# Mutating a minibinder against a Moritella diphosphokinase

The target was 2-amino-4-hydroxy-6-hydroxymethyldihydropteridine diphosphokinase from Moritella.

Target sequence: MALVHIGVGSNINKEVNVANALQDLDIMFDNCRVSSIFESAAVNCTGDNYYNLVVEFTTSLSITALMQCLKDLEITHGRKATDRRYAPRTLDLDLLLFDNVIQSESPVLPRPEILYHAFVLWPLAELAPDLCHPESGMTMAALWRDFDKSTQVLALAQWQWPAITELV

Starting binder: ELEADEDLLLVLSKFYLEFRDSSFSELFNSILDYYSRVDSEVFSIITDIASSTGGSGDDSSGFRRIFRRIFREVSRLLDRRSRRR

Computed backbone of the complex, before any changes:
Amino acid sequence: MALVHIGVGSNINKEVNVANALQDLDIMFDNCRVSSIFESAAVNCTGDNYYNLVVEFTTSLSITALMQCLKDLEITHGRKATDRRYAPRTLDLDLLLFDNVIQSESPVLPRPEILYHAFVLWPLAELAPDLCHPESGMTMAALWRDFDKSTQVLALAQWQWPAITELV
Amino acid sequence: ELEADEDLLLVLSKFYLEFRDSSFSELFNSILDYYSRVDSEVFSIITDIASSTGGSGDDSSGFRRIFRRIFREVSRLLDRRSRRR
Repeated sequence: MALVHIGVGSNINKEVNVANALQDLDIMFDNCRVSSIFESAAVNCTGDNYYNLVVEFTTSLSITALMQCLKDLEITHGRKATDRRYAPRTLDLDLLLFDNVIQSESPVLPRPEILYHAFVLWPLAELAPDLCHPESGMTMAALWRDFDKSTQVLALAQWQWPAITELV
Repeated sequence: ELEADEDLLLVLSKFYLEFRDSSFSELFNSILDYYSRVDSEVFSIITDIASSTGGSGDDSSGFRRIFRRIFREVSRLLDRRSRRR
């Protein structure tokens, strides 16, 4: 079994898409843990603010199979969440970490955005403060402490998913 | 010699994502038909869980509970297979 961390993001029907994604992840994967949900004030994006969170789980899937599973999940949530057949995609699922794997492509692991985006690093550090980044060896808590927060506005979302949070 | 068991679990995820909003028991028979041909241990897991769950009905909540258990048991099986090497 591999220990996995994924980033979850949505800016369209955010509560529904996040709630349904978390339910599916909890069914398909073992030992799911979920960070708080954060809301990013749109800096360079058009539209509504994003919800961002991190999910931890374990899986017997390979990286390639997991990526296909996450893609399938994104597609089905886009179709389910829309009031129109052709609505844009409304859920982003990004592989952040797969055990301590370091690879340069397909996908790049550890995901570079861990080090660059508060909306990835904060929820990851909240959920797994003692987890070490595979390349730097620093804990996620240490990376967050040292992170330059001056250019990225992020806050706890007003809405939180209570079903999984209450279980943990 | 161990074959790529990841396909067994990936196919299961595709079945789950297709059926999770459905109440069609006939589509469940397609899952059983698939695994009866490709992996007898996975087939046995699915049949045992389906027969023992009882009362799951046609709602999507019932299918989700069945699939959660199927995913757990199949994942345990595949993890045991990888450790036997």

All structures and binding effects described here were computed, not measured.

## F67I + F71V

The first candidate, F67I + F71V, scored below the starting binder. Both mutations shrank aromatic side chains in the binder's helix 4. I67 packed against target I27, which F67 had only grazed, but V71 kept just M28 of the I27 and M28 pair that F71 had covered. Valine may be too short to span this hydrophobic patch.

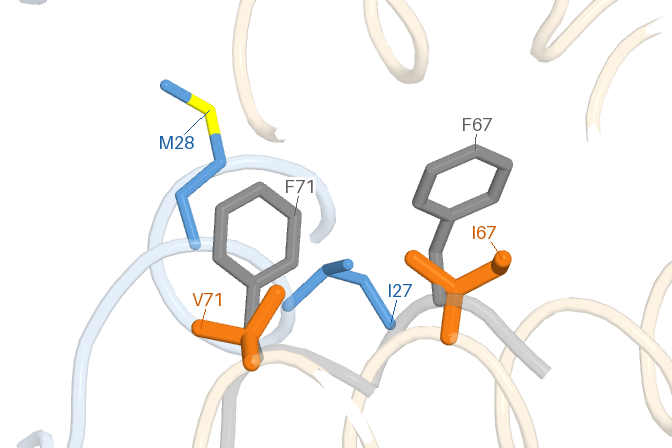
F71V and F67I beside target I27 and M28, with old side chains in gray, new ones in orange and target residues in blue. In every panel, a dashed line is a polar contact in that particular model; the description keeps to bonds found in a majority of the models.

## L10W + Y16M + R64N + R72L

With L10W + Y16M + R64N + R72L, predicted binding was far weaker, and no reliable pose emerged. In the parent sequence, L10 had rested on target A65, Q68 and C69, while Y16 hydrogen-bonded to D24 and covered I27 and M28. Binder R64 had packed on Q23 and I27, and binder R72 had formed a salt bridge with D30. Any of these changes could have mattered.

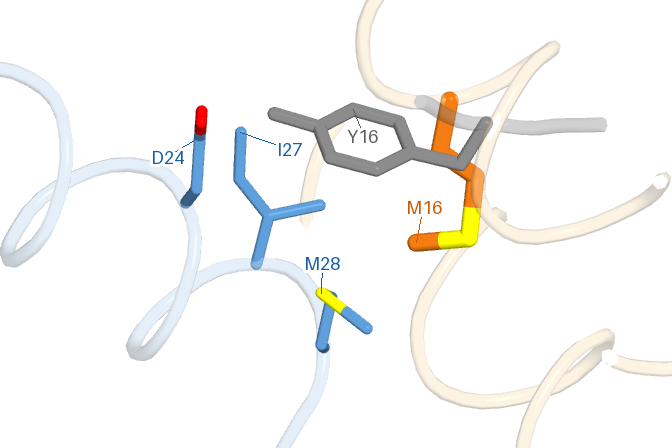
Y16M with target D24, I27 and M28.

## Y16N + R68W

Y16N + R68W was much less likely to bind, by the model, which could not place it with confidence. Asparagine lacks the ring that Y16 laid across target I27 and M28, and tryptophan cannot replace the salt bridge from binder R68 to target D26.

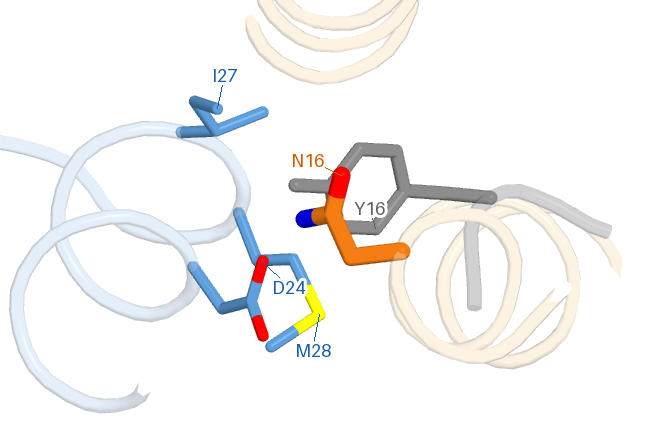
Y16N near target D24, I27 and M28, with the variant laid onto the parent's pose.

## S13P + K14R + F67Y + D79Q

The candidate S13P + K14R + F67Y + D79Q was inferior by the score. R14 preserved the salt bridge to target D72, and Y67 remained marginal. P13 packed on target C69, though proline can distort a helix such as the binder's first. Q79 lost the packing and backbone hydrogen bond that D79 had made with target M1. Binder L10 also lost C69, and F71 traded I27 for L61.

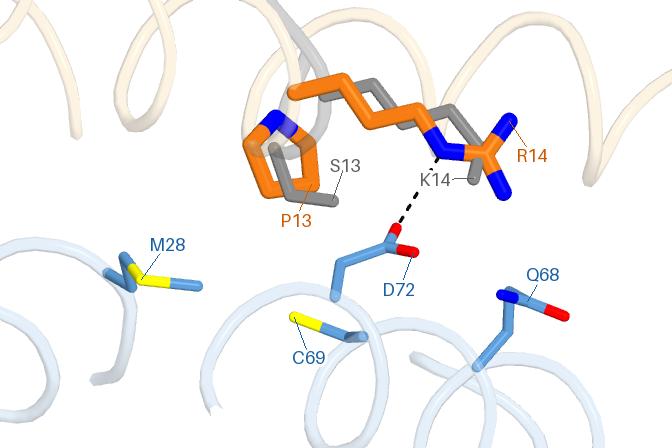
K14R and S13P among target M28, Q68, C69 and D72.

## E6A + F71M

E6A + F71M was predicted to destabilize the complex. E6, in helix 1, had hydrogen-bonded to target S62 and packed on A65, whereas alanine only brushed the surface. Like valine before it, M71 held target M28 but lost I27, suggesting that a broad ring suits this spot.

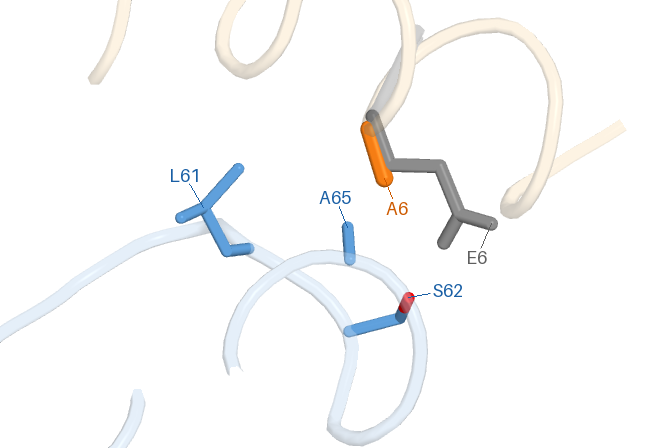
E6A beside target L61, S62 and A65.

## L17K + S75K

The pair L17K + S75K scored far below the parent sequence and yielded no dependable pose. Binder L17 had nestled against target M28, D72 and L73, while S75 had hardly reached the target. Burying a charge at position 17 is a plausible cost, even with D72 nearby, but the two lysines were not tested separately.

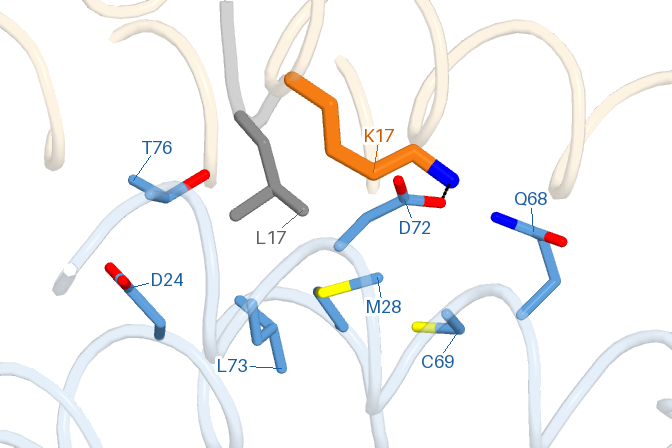
L17K amid target D24, M28, Q68, C69, D72, L73 and T76.

## L9F + K14R

For L9F + K14R, predicted binding was stronger, and this candidate became the parent sequence. L9 had touched only target L61, but the larger F9 also reached F29. R14 kept the salt bridge to target D72 and added packing against it. Wider contact from helix 1 probably outweighed a lost hydrogen bond between binder R20 and target T76, though neither mutation can take sole credit.

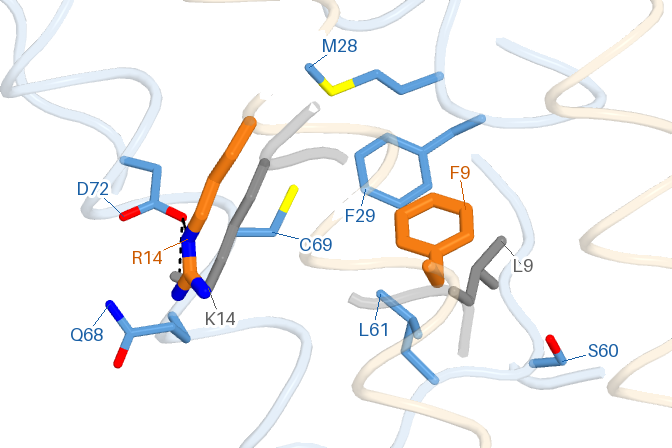
L9F and K14R with target M28, F29, S60, L61, Q68, C69 and D72.

## L2T + L10S + R20N + R68W

L2T + L10S + R20N + R68W was far inferior by the score, and its placement was uncertain. Small polar residues replaced two binder leucines that had packed along the target helix from T64 to C69. The candidate also removed the positive charges that had paired R20 with target D24 and binder R68 with target D26.

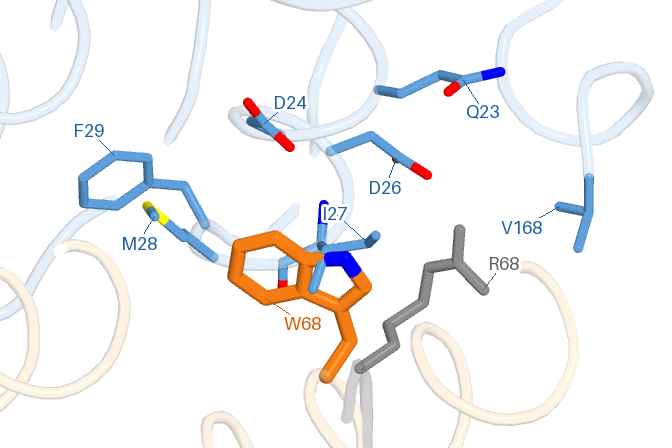
R68W near target Q23, D24, D26, I27, M28, F29 and V168, with the variant laid onto the parent's pose.

## S30K + F67M + D79E + S82A

The model found S30K + F67M + D79E + S82A more likely to bind, so all four mutations were carried forward. In the parent sequence, D79 now merely packed on target M1. The longer E79 regained a hydrogen bond to that residue's backbone, which may explain the gain. M67 only skimmed target I27, and binder positions 30 and 82 made no lasting contact before or after, so any benefit there was presumably indirect.

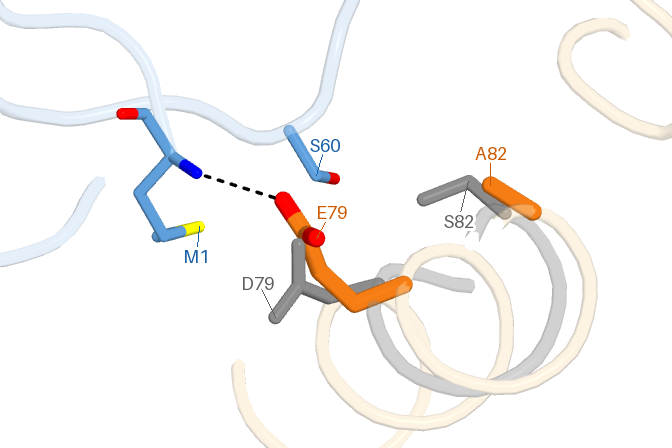
D79E and S82A with target M1 and S60.

## E3S + L32R

E3S + L32R scored about level with the parent sequence and was not kept. Binder E3 had packed on target S62, a contact that serine gave up, while position 32 in helix 2 stayed clear of the target. E79's hydrogen bond to M1 also disappeared, along with some helix 1 packing, so that bond alone was evidently not decisive.

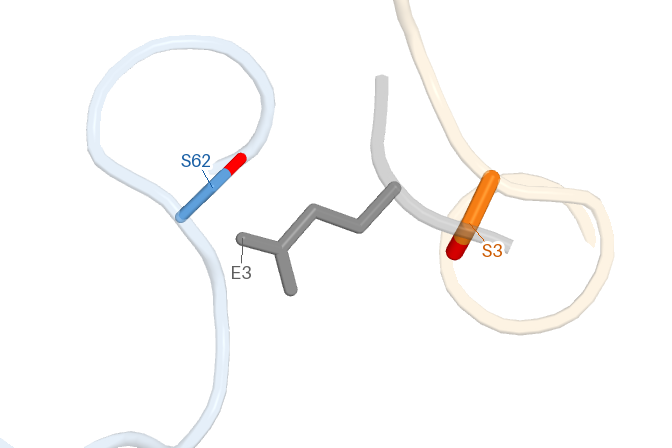
E3S next to target S62.

## L10F + R20E + S61N + S75V

Predicted binding became much weaker with L10F + R20E + S61N + S75V. F10 retained target Q68 and C69 but lost A65. In the loop after helix 1, E20 made no stable contact where R20 had formed a salt bridge with target D24, and repulsion between the two acids is a likely contributor. Binder positions 61 and 75 still had little or no contact.

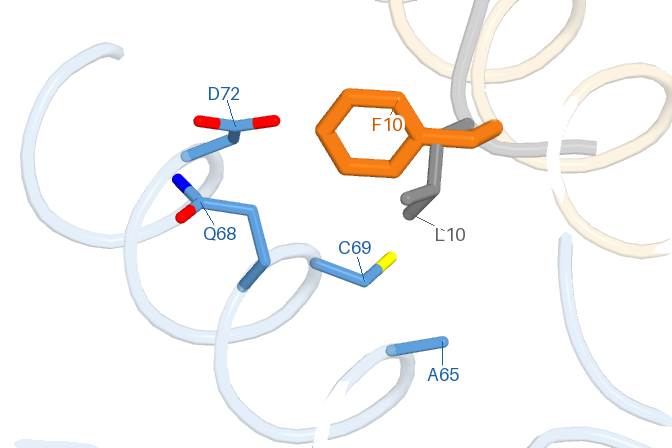
L10F against target A65, Q68, C69 and D72.

## F9W + L17W + F71T + L78H

F9W + L17W + F71T + L78H was predicted to destabilize the complex severely, leaving no trustworthy pose. Binder F9 had been covering target M28, F29 and L61, and L17 lay against D72 and L73. Tryptophans may have crowded those sites, while threonine removed F71's ring from target I27 and M28. L78 had been peripheral.

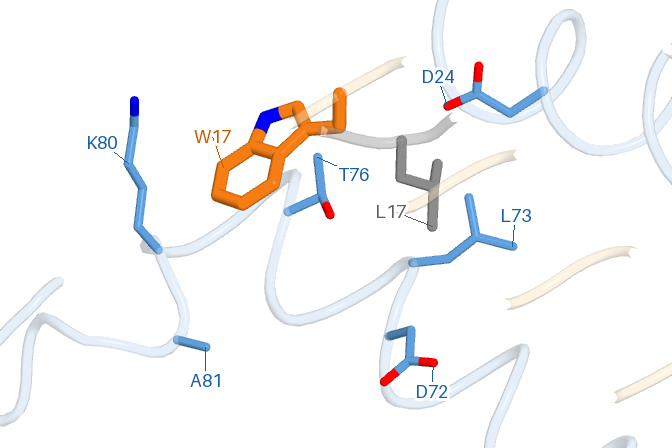
L17W near target D24, D72, L73, T76, K80 and A81, with the variant laid onto the parent's pose.

## L2I + L10V

L2I + L10V left predicted binding essentially unchanged, and the parent sequence stayed. The shorter V10 only grazed the target residues that L10 had packed on. However, I2 added target Q68 to its contacts with T64 and A65, and F9 shifted from M28 to C69. These neighbors may have compensated for the smaller side chain.

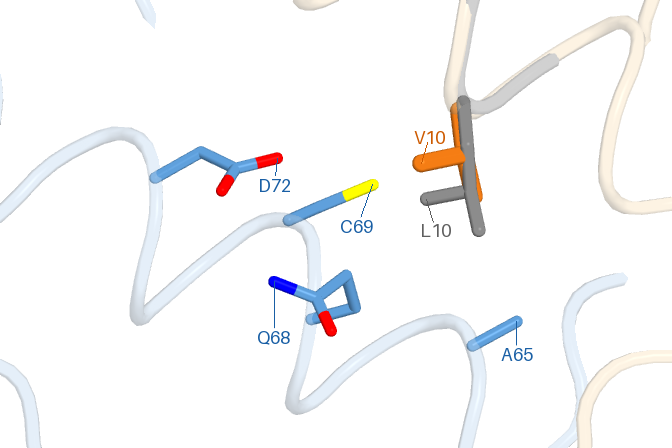
L10V beside target A65, Q68, C69 and D72.

## L2I + F15I

By the score, L2I + F15I was roughly equal to the parent sequence, and it was not adopted. I2 covered target T64 and A65 just as leucine had, and binder position 15 had no steady contact with either side chain. Both appeared to tolerate these hydrophobic swaps.

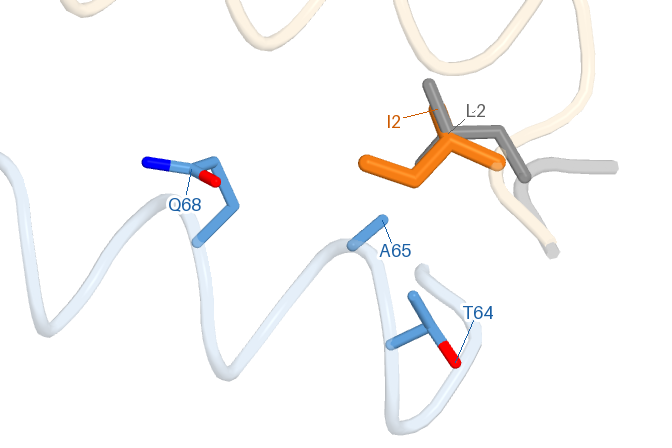
L2I with target T64, A65 and Q68.

## Y16N + S75L

The candidate Y16N + S75L scored below the parent sequence. N16 lost the hydrogen bond to target D24 and the packing on I27, keeping only faint contact with D24 and M28. L75 gained packing on target L61, but binder E6, F9 and L10 each lost a contact. Tyrosine's combination of ring and hydroxyl seems hard to replace.

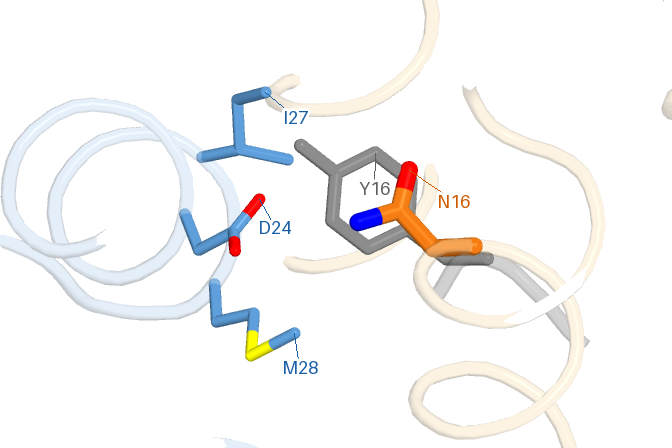
Y16N beside target D24, I27 and M28.

## Y16H + F71L + R72N + L78T

Y16H + F71L + R72N + L78T was far less likely to bind, by the model. H16 kept the hydrogen bond to target D24 and packed on I27, but missed M28. L71, N72 and T78 had no steady contacts, so the binder lost F71's packing and R72's salt bridge to target D30. Binder R68 picked up D30, apparently without offsetting the reduced hydrophobic cover.

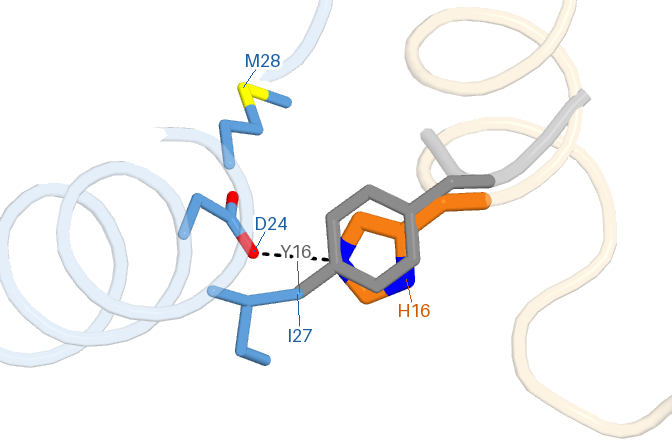
Y16H with target D24, I27 and M28.

## The final design and what the target wants

The best design carried L9F + K14R + S30K + F67M + D79E + S82A. It scored far above the starting binder, with a confidently predicted interface.

Final binder: ELEADEDLFLVLSRFYLEFRDSSFSELFNKILDYYSRVDSEVFSIITDIASSTGGSGDDSSGFRRIMRRIFREVSRLLERRARRR

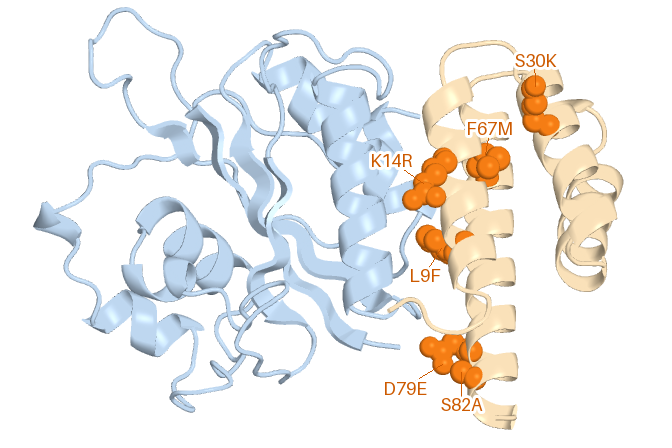
The final complex, with the target in pale blue, the binder in pale orange and side chains that differ from the start as orange spheres.

The predictions favor a hydrophobic center supplied by binder helices 1 and 4. F9 covered target M28, F29 and L61, while Y16 and F71 shared I27 and M28, with Y16 also hydrogen-bonding to D24. Every candidate that replaced Y16 or F71 scored lower, although always alongside other mutations. Aliphatic side chains suited binder positions 2, 10 and 17, against the target helix from T64 to L73, with isoleucine tolerated at 2 and valine at 10 in its company.

Around that center, the model favors positive charges facing the target's acids: binder R14, R20, R68 and R72 paired with target D72, D24, D26 and D30, respectively. Glutamates at binder positions 6 and 79 provided hydrogen bonds to target S62 and the M1 backbone.

The same predictions argue against removing the rings at 16 and 71, placing aromatic or polar residues at 10 and 17, using tryptophan at 9 or 68, and neutralizing or reversing those positive charges. Since the mutations came in groups, these are patterns across candidates rather than isolated effects.